Reading a nanobody interface on a Pseudomonas DUF3304 protein

How can a binder cover exposed isoleucines and tryptophans while also satisfying the charged and polar groups scattered among them? That is the problem posed by this site on a DUF3304 domain-containing protein from Pseudomonas, where strands and loops form a chemically mixed surface.

The target sequence, possibly one domain of the protein: MYLVITHWDIALPTVNVHYSKAGRDEFRYIWNVQDRIYKGGMLPGGGAMDNGVLFPDDEFFMEFSWWSNKGGRNHCISITPKWPNTDIYLDADGNIDMRKESGTDADRLKECQWDLAKP

The starting binder, a 124-residue nanobody: QVQLVESGGGLVQAGGSLRLSCAASGRTFSINVMGWFRQAPGKEREFVAAINLIDGSTYYADSVKGRFTISRDNAKNTVYLQMNSLKPEDTAVYYCAASEAPEKSAREYFYDYWGQGTQVTVSS

Here is the predicted structure of the unmutated complex.
């Protein structure tokens, strides 16, 4: 039983958001994973993590929203996880580092489908 | 934390007007958005209106657009809902809500703090 559970857990991919240690603010976040809602905060040099899925279908969605505790705009990204990990790197200002060398899986990211409050 | 207190509810005849107020107290510096939801008996709670406290932009549910106006008082951490041309279907408990997220949202999960509600009854 224990070994099977341990192997099963290792097989699940992860989605990782990495916040630059050069950051100045705490970024608060809401992570919506198939309508399961997670809220938290990222300090400079920290991040957020959740499990992805091995074979996301067309109806799978995972959205991550974050904002500075000192104000500013809301950030949002839609994520299609890949195996074994999907990595997203945020710079000191909380923007996604889209440069090839950053390590961000840019091909897994798309614009959020904003909720009904958007124009 | 943040406490929200609604006032201004009551009984009004159809076609009338009512102004609701919501006063925020506590750690209000962390609040970016305030809004109103309502719940009629036997129905799910529904979005009414929201305002971004920083830039003043607003968003309204289609059912109230043109009749209701949300506004704010910068000095007192207070938002208002001016309800004009009231209809019997506007009868509900109105809840004030506040969010630390800077996004005006019709989705309840974006709102971190909720008031106790104030009853609005519109007679025909």
């Amino acid at each position: 039983m224990y070994l099977v559970i341990t192997h099963w857990d290792i097989a699940l991919p992860t989605v990782n958001v990495h916040y630059s240690k050069a950051g100045r603010d705490e970024f608060r976040y809401i992570w919506n994973v198939q309508d399961r809602i997670y809220k938290g905060g990222m300090l400079p040099g920290g991040g957020a993590m959740d499990n992805g899925v091995l074979f996301p279908d067309d109806e799978f969605f995972m959205e991550f929203s974050w904002w500075s505790n000192k104000g500013g705009r809301n950030h949002c990204i839609s994520i299609t996880p890949k195996w074994p990990n999907t990595d997203i790197y945020l710079d000191a200002d909380g923007n996604i580092d889209m440069r090839k060398e950053s390590g961000t899986d840019a091909d897994r990211l798309k614009e959020c489908q904003w909720d009904l409050a958007k124009p | 934390q943040v406490q929200l207190v609604e006032s201004g509810g009551g009984l009004v005849q159809a076609g009338g007007s009512l102004r609701l107020s919501c006063a925020a107290s506590g750690r209000t510096f962390s609040i970016n958005v305030m809004g109103w939801f309502r719940q009629a008996p036997g129905k799910e709670r529904e979005f009414v209106a929201a305002i971004n406290l920083i830039d003043g932009s607003t968003y309204y549910a289609d059912s109230v657009k043109g009749r209701f106006t949300i506004s704010r008082d910068n000095a007192k951490n207070t938002v208002y809902l001016q309800m004009n041309s009231l209809k019997p279907e506007d009868t509900a408990v109105y809840y004030c809500a506040a969010s630390e997220a800077p996004e005006k949202s019709a989705r309840e999960y974006f709102y971190d703090y909720w008031g106790q509600g104030t009853q609005v009854t519109v007679s025909s």

Numbering runs sequentially along each chain rather than by an antibody scheme. All structures and verdicts on binding come from computation, not measurement.

The binder initially engages mostly through its CDR3 loop, with Tyr59 in CDR2 reaching the target's Leu116 and Ala117. Each trial makes one or two swaps in the parent, the best binder so far, which stays in place unless a variant beats it.

1. Where does Glu100→Trp stand against the parent in predicted binding? Behind it. The CDR3 glutamate only grazes the target's Trp67, and with tryptophan the model finds no reliable pose. The bulky ring may not fit, or the acid may be missed near the target's Arg28 and Lys39.

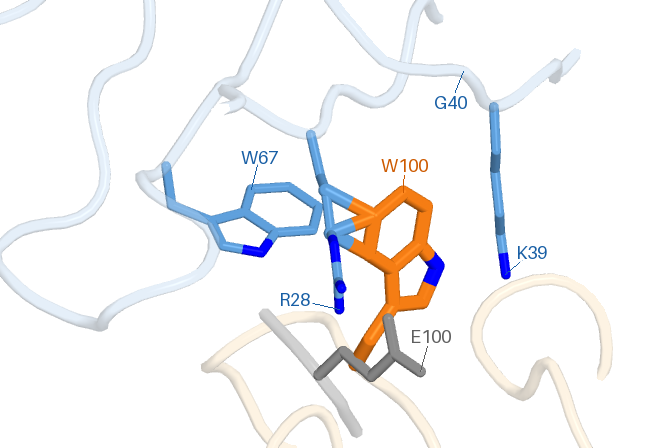
Glu100→Trp near the target's Arg28, Lys39 and Trp67, with the old side chain gray, the new one orange and target residues blue. Throughout, dashed lines are the polar contacts of just the one model drawn; a bond that most other predictions lack is treated as absent in the text.

2. Would Pro102→Thr with Ala106→Glu, both in CDR3, tighten or loosen the predicted grip? Neither, likely. Proline rests against the target's Trp67 and Asn74, whereas threonine meets Trp67 and Gly71 and hydrogen-bonds to the backbone of Gly72 and Asn74. Glu106 keeps little of alanine's contact with the target's Leu116, and the binder's Tyr59 leaves Ala117. Gains and losses may cancel, but the swaps are not tested apart.

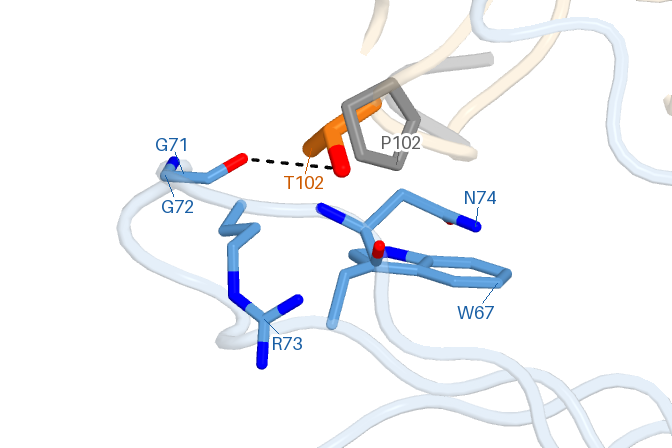
Pro102→Thr beside the target's Trp67, Gly71, Gly72 and Asn74.

3. Does Phe110→Glu enhance predicted binding? No, it reduces it. This CDR3 phenylalanine lies against the target's Ile30, and the glutamate variant has no trustworthy pose. A carboxylate is costly to pull out of water and is probably a poor partner for that hydrocarbon side chain.

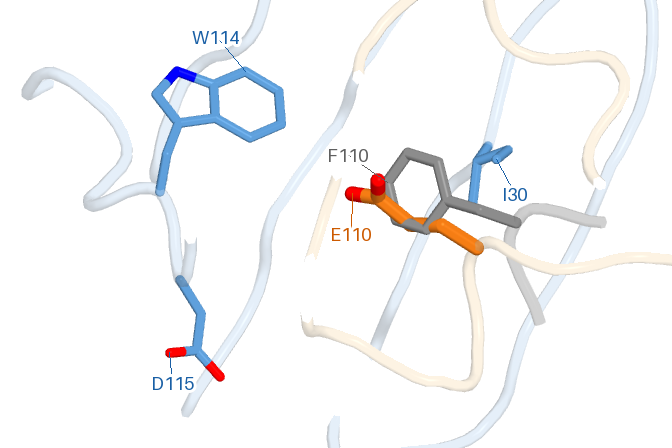
Phe110→Glu among the target's Ile30, Trp114 and Asp115.

4. Is Ser105→Leu expected to bind less or more avidly than the parent? Less avidly. Serine, in CDR3, brushes the target's Asp115, while leucine leaves the placement of the binder uncertain. A larger, greasy group may sit badly beside an acid, though so faint a contact explains little.

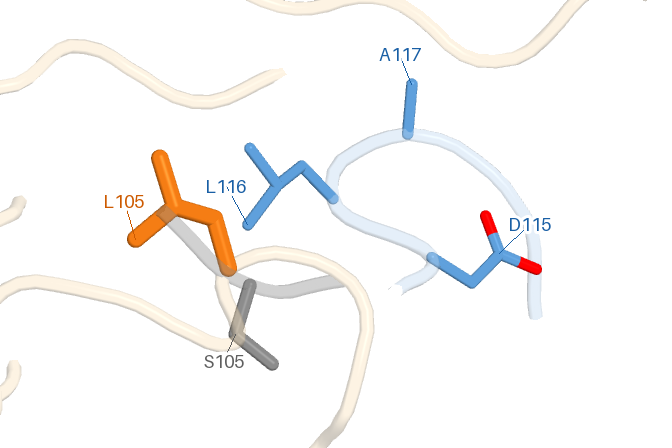
Ser105→Leu near the target's Asp115, Leu116 and Ala117.

5. Is Ala101→Asn predicted to bind worse? No, far better. Alanine at this CDR3 position touches only the target's Trp67. Asparagine keeps that contact and also reaches the target's Asn74, lying against it and forming a hydrogen bond. Amides can both donate and accept such bonds, and this pairing plausibly outweighs the contact that the binder's Tyr59 loses with Ala117. The variant becomes the parent.

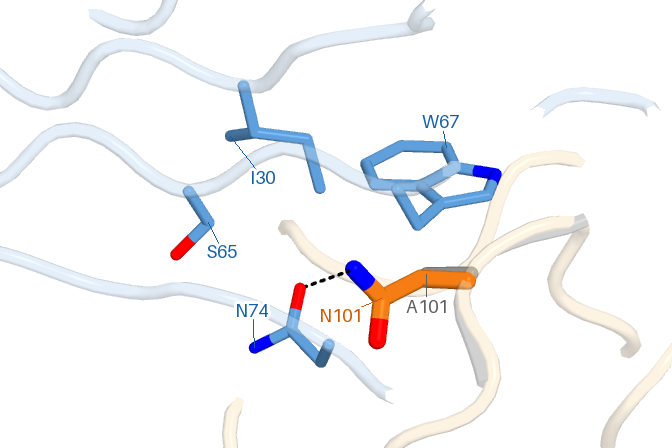
Ala101→Asn beside the target's Trp67 and Asn74.

6. Does Arg107→Phe with Asp112→Tyr rate as positive, negative or null for predicted affinity? Strongly negative. In the parent's CDR3, Arg107 forms a salt bridge with the target's Glu63 and leans on Trp114, while Asp112 pairs with the target's Lys39. The aromatic replacements can supply neither charge, and no dependable pose emerges. This trial cannot divide the blame between them.

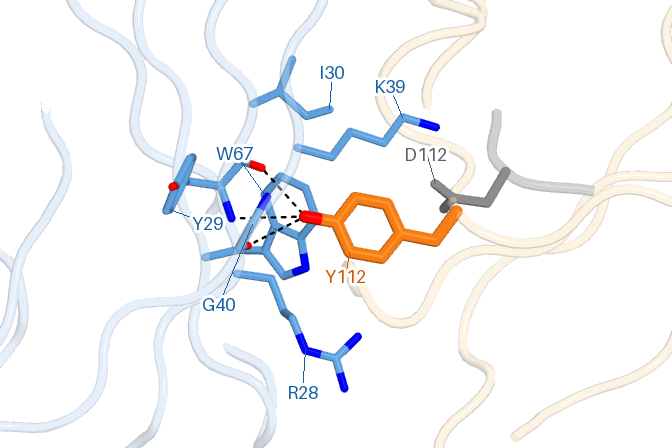
Asp112→Tyr near the target's Arg28, Ile30 and Lys39.

7. Where does Ser30→Asn stand against the parent in predicted binding? About level. This CDR1 serine has no lasting target contact, and asparagine only skims the target's Asn69. The binder's Tyr59 regains Ala117, to no evident benefit. Position 30 seems too peripheral for this modest change to matter, and serine stays.

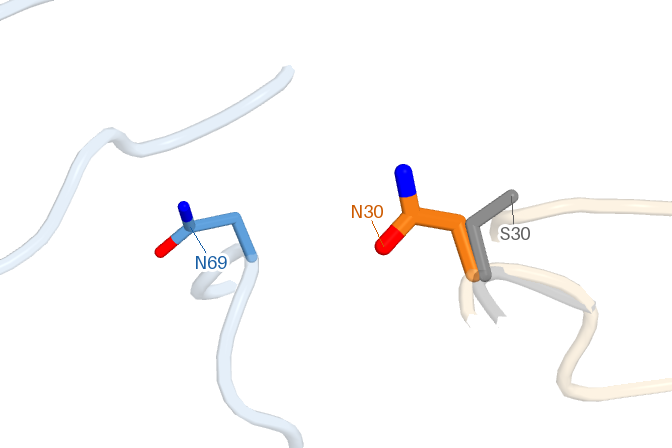
Ser30→Asn near the target's Asn69.

8. Would Arg107→Tyr tighten or loosen the predicted grip? Loosen it. Tyrosine settles against the target's Leu116, giving up arginine's contacts with Glu63 and Trp114. Elsewhere in the binder, Tyr59 regains the target's Ala117, but Asn101 no longer nestles against Asn74. The ring apparently cannot replace a long, flexible cation.

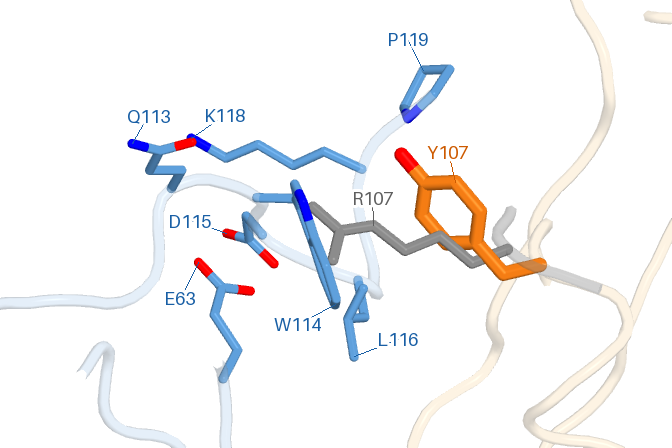
Arg107→Tyr among the target's Glu63, Trp114 and Leu116.

9. Does Phe110→Asp enhance predicted binding? No, it reduces it greatly. Phenylalanine's contact with the target's Ile30 gives way to a complex that cannot be modelled with confidence. Both acids tried here fare badly, suggesting that this spot needs nonpolar cover, and the target's nearby Asp115 may also repel them.

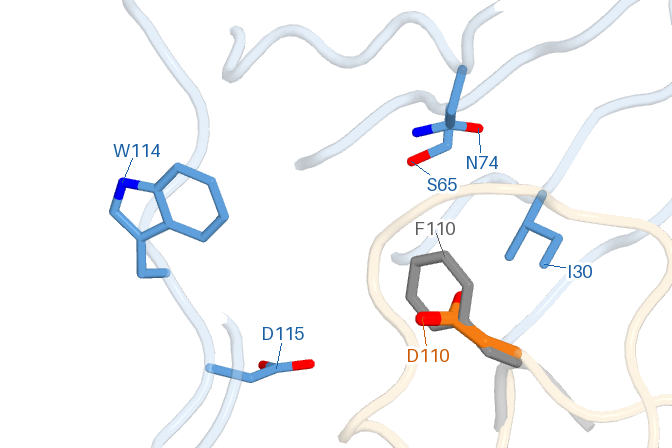
Phe110→Asp near the target's Ile30, Trp114 and Asp115.

10. Is Arg107→Phe alone expected to bind less or more avidly than the parent? Far less avidly. Phenylalanine still meets the target's Trp114, but the salt bridge to Glu63 goes, as does the snug fit of the binder's Asn101 against Asn74. Touching Trp114 is evidently not enough. This swap could by itself account for trial 6, leaving the effect of Asp112→Tyr unknown.

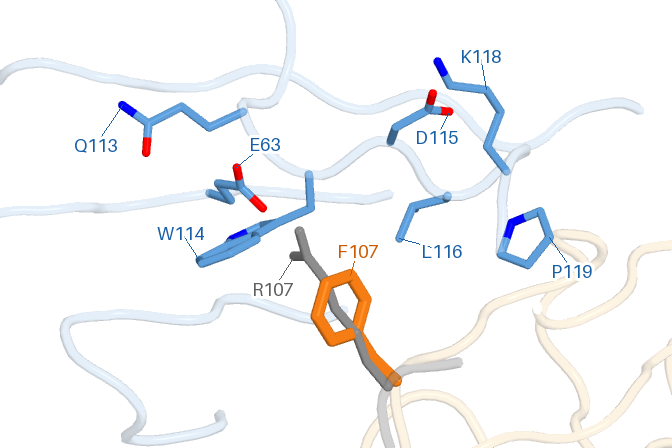
Arg107→Phe among the target's Glu63, Trp114 and Leu116.

11. Is Asn101→Asp predicted to bind worse? Yes, far worse. Asparagine sits against the target's Trp67 and hydrogen-bonds to Asn74, while the aspartate variant finds no convincing pose. The two are nearly the same shape, so the likely cause is losing a hydrogen-bond donor or placing a charge against the tryptophan.

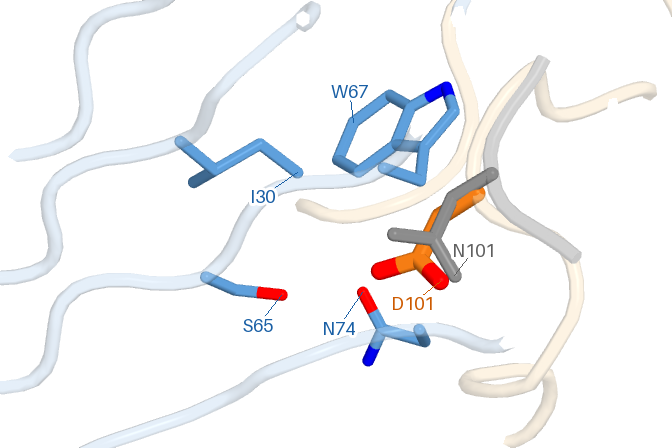
Asn101→Asp beside the target's Trp67 and Asn74.

12. Does Ala106→Ser with Arg107→Ser rate as positive, negative or null for predicted affinity? Strongly negative. Ala106 has no persistent target contact in this parent, whereas Arg107 engages the target's Glu63 and Trp114. With two serines, the binder cannot be placed reliably. Trials 8 and 10 make the missing arginine the likelier cause, although neither serine is tested alone.

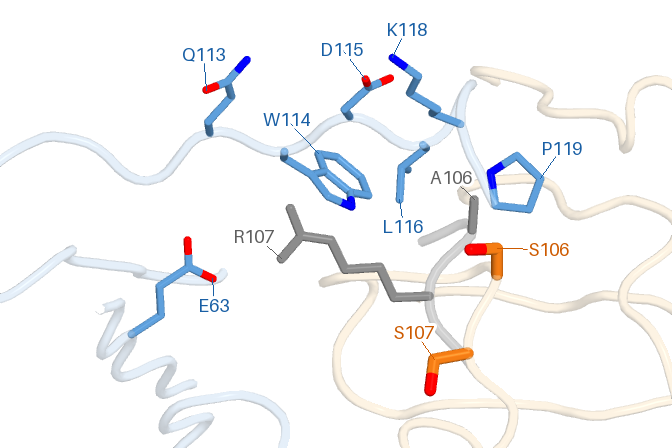
Ala106→Ser and Arg107→Ser near the target's Glu63, Trp114 and Leu116.

13. Where does Glu103→Asp with Lys104→Leu, both in CDR3, stand against the parent in predicted binding? Ahead of it. Glutamate simply rests on the target's Asn74. The shorter aspartate also hydrogen-bonds to it, and lies against the target's Lys118 in a salt bridge. Lys104 has no regular partner, while leucine lightly touches the target's Leu116 and Lys118. The binder's Tyr59 regains Ala117, though Asn101 loses close packing with the target's Asn74, and Pro102 with Arg73. Better polar pairing, or removing a positive charge near Lys118, could explain the gain. Both swaps pass into the new parent, with credit unassigned.

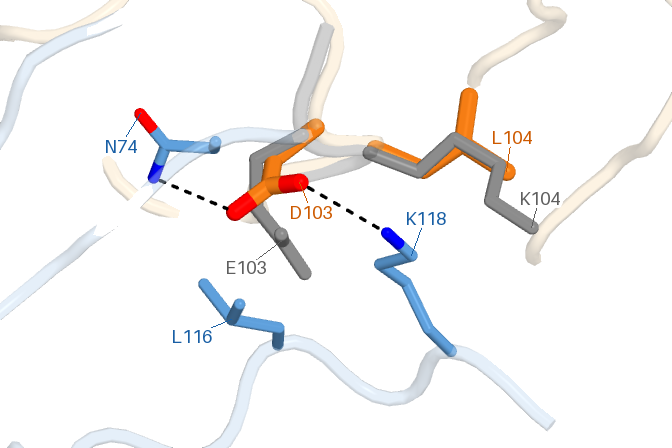
Glu103→Asp and Lys104→Leu beside the target's Asn74, Leu116 and Lys118.

14. Would Asn52→Arg tighten or loosen the predicted grip? Neither, likely. This CDR2 position makes no sustained target contact with either side chain, so the added charge presumably finds no partner. Asparagine stays.

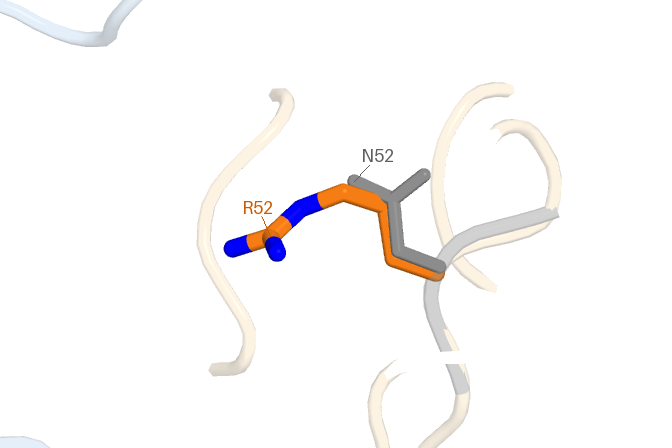
Asn52→Arg, with no target residue close enough to be drawn.

15. Does Tyr59→Arg enhance predicted binding? Yes, it does. Tyrosine, in CDR2, lies on the target's Ala117, yet arginine holds no consistent contact. The pose shifts, so that the binder's Pro102 regains the target's Arg73 while Arg107 loses its salt bridge to Glu63. These contacts do not explain the improvement, though CDR3 may settle better in the new pose. The swap is kept.

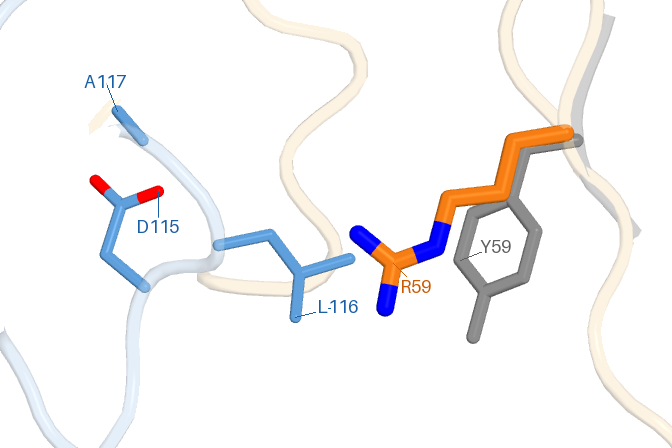
Tyr59→Arg near the target's Asp115, Leu116 and Ala117.

The best design carries Tyr59→Arg, Ala101→Asn, Glu103→Asp and Lys104→Leu. It has a confidently modelled interface and is predicted to bind far better than the starting nanobody.

Its sequence: QVQLVESGGGLVQAGGSLRLSCAASGRTFSINVMGWFRQAPGKEREFVAAINLIDGSTRYADSVKGRFTISRDNAKNTVYLQMNSLKPEDTAVYYCAASENPDLSAREYFYDYWGQGTQVTVSS

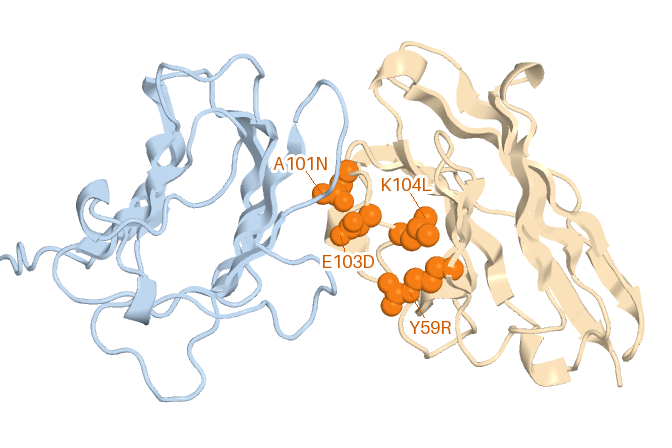
The whole final complex, with the target pale blue, the binder pale orange and side chains that differ from the start as orange spheres.

What does this target want from a binder? The predictions favor an interface carried by CDR3. Around the target's Trp67 and Asn74, they favor a neutral amide at binder position 101, the largest single gain. Beside it, Pro102 provides packing, the Glu100 backbone bonds to Trp67, and Asp103, introduced together with Leu104, adds another hydrogen bond to Asn74.

Over the target's Ile30, the models favor keeping the nonpolar ring of Phe110. The binder's Tyr109 covers Ile30 and Ile37 and hydrogen-bonds to Asn32 and, through its backbone, Lys39, while Asp112 pairs with that lysine. Neither Tyr109 nor Asp112 is tested alone. Arginine is preferred at 107, against the target's Trp114, although the final pose lacks its salt bridge, so that bond may not be the whole reason. Outside CDR3, arginine at 59 is favored for unclear reasons, and the swaps at 30 and 52 matter little.

The predictions argue against acids at 101 or 110, tryptophan at 100, leucine at 105, and trading Arg107 for phenylalanine, tyrosine or, probably, serine.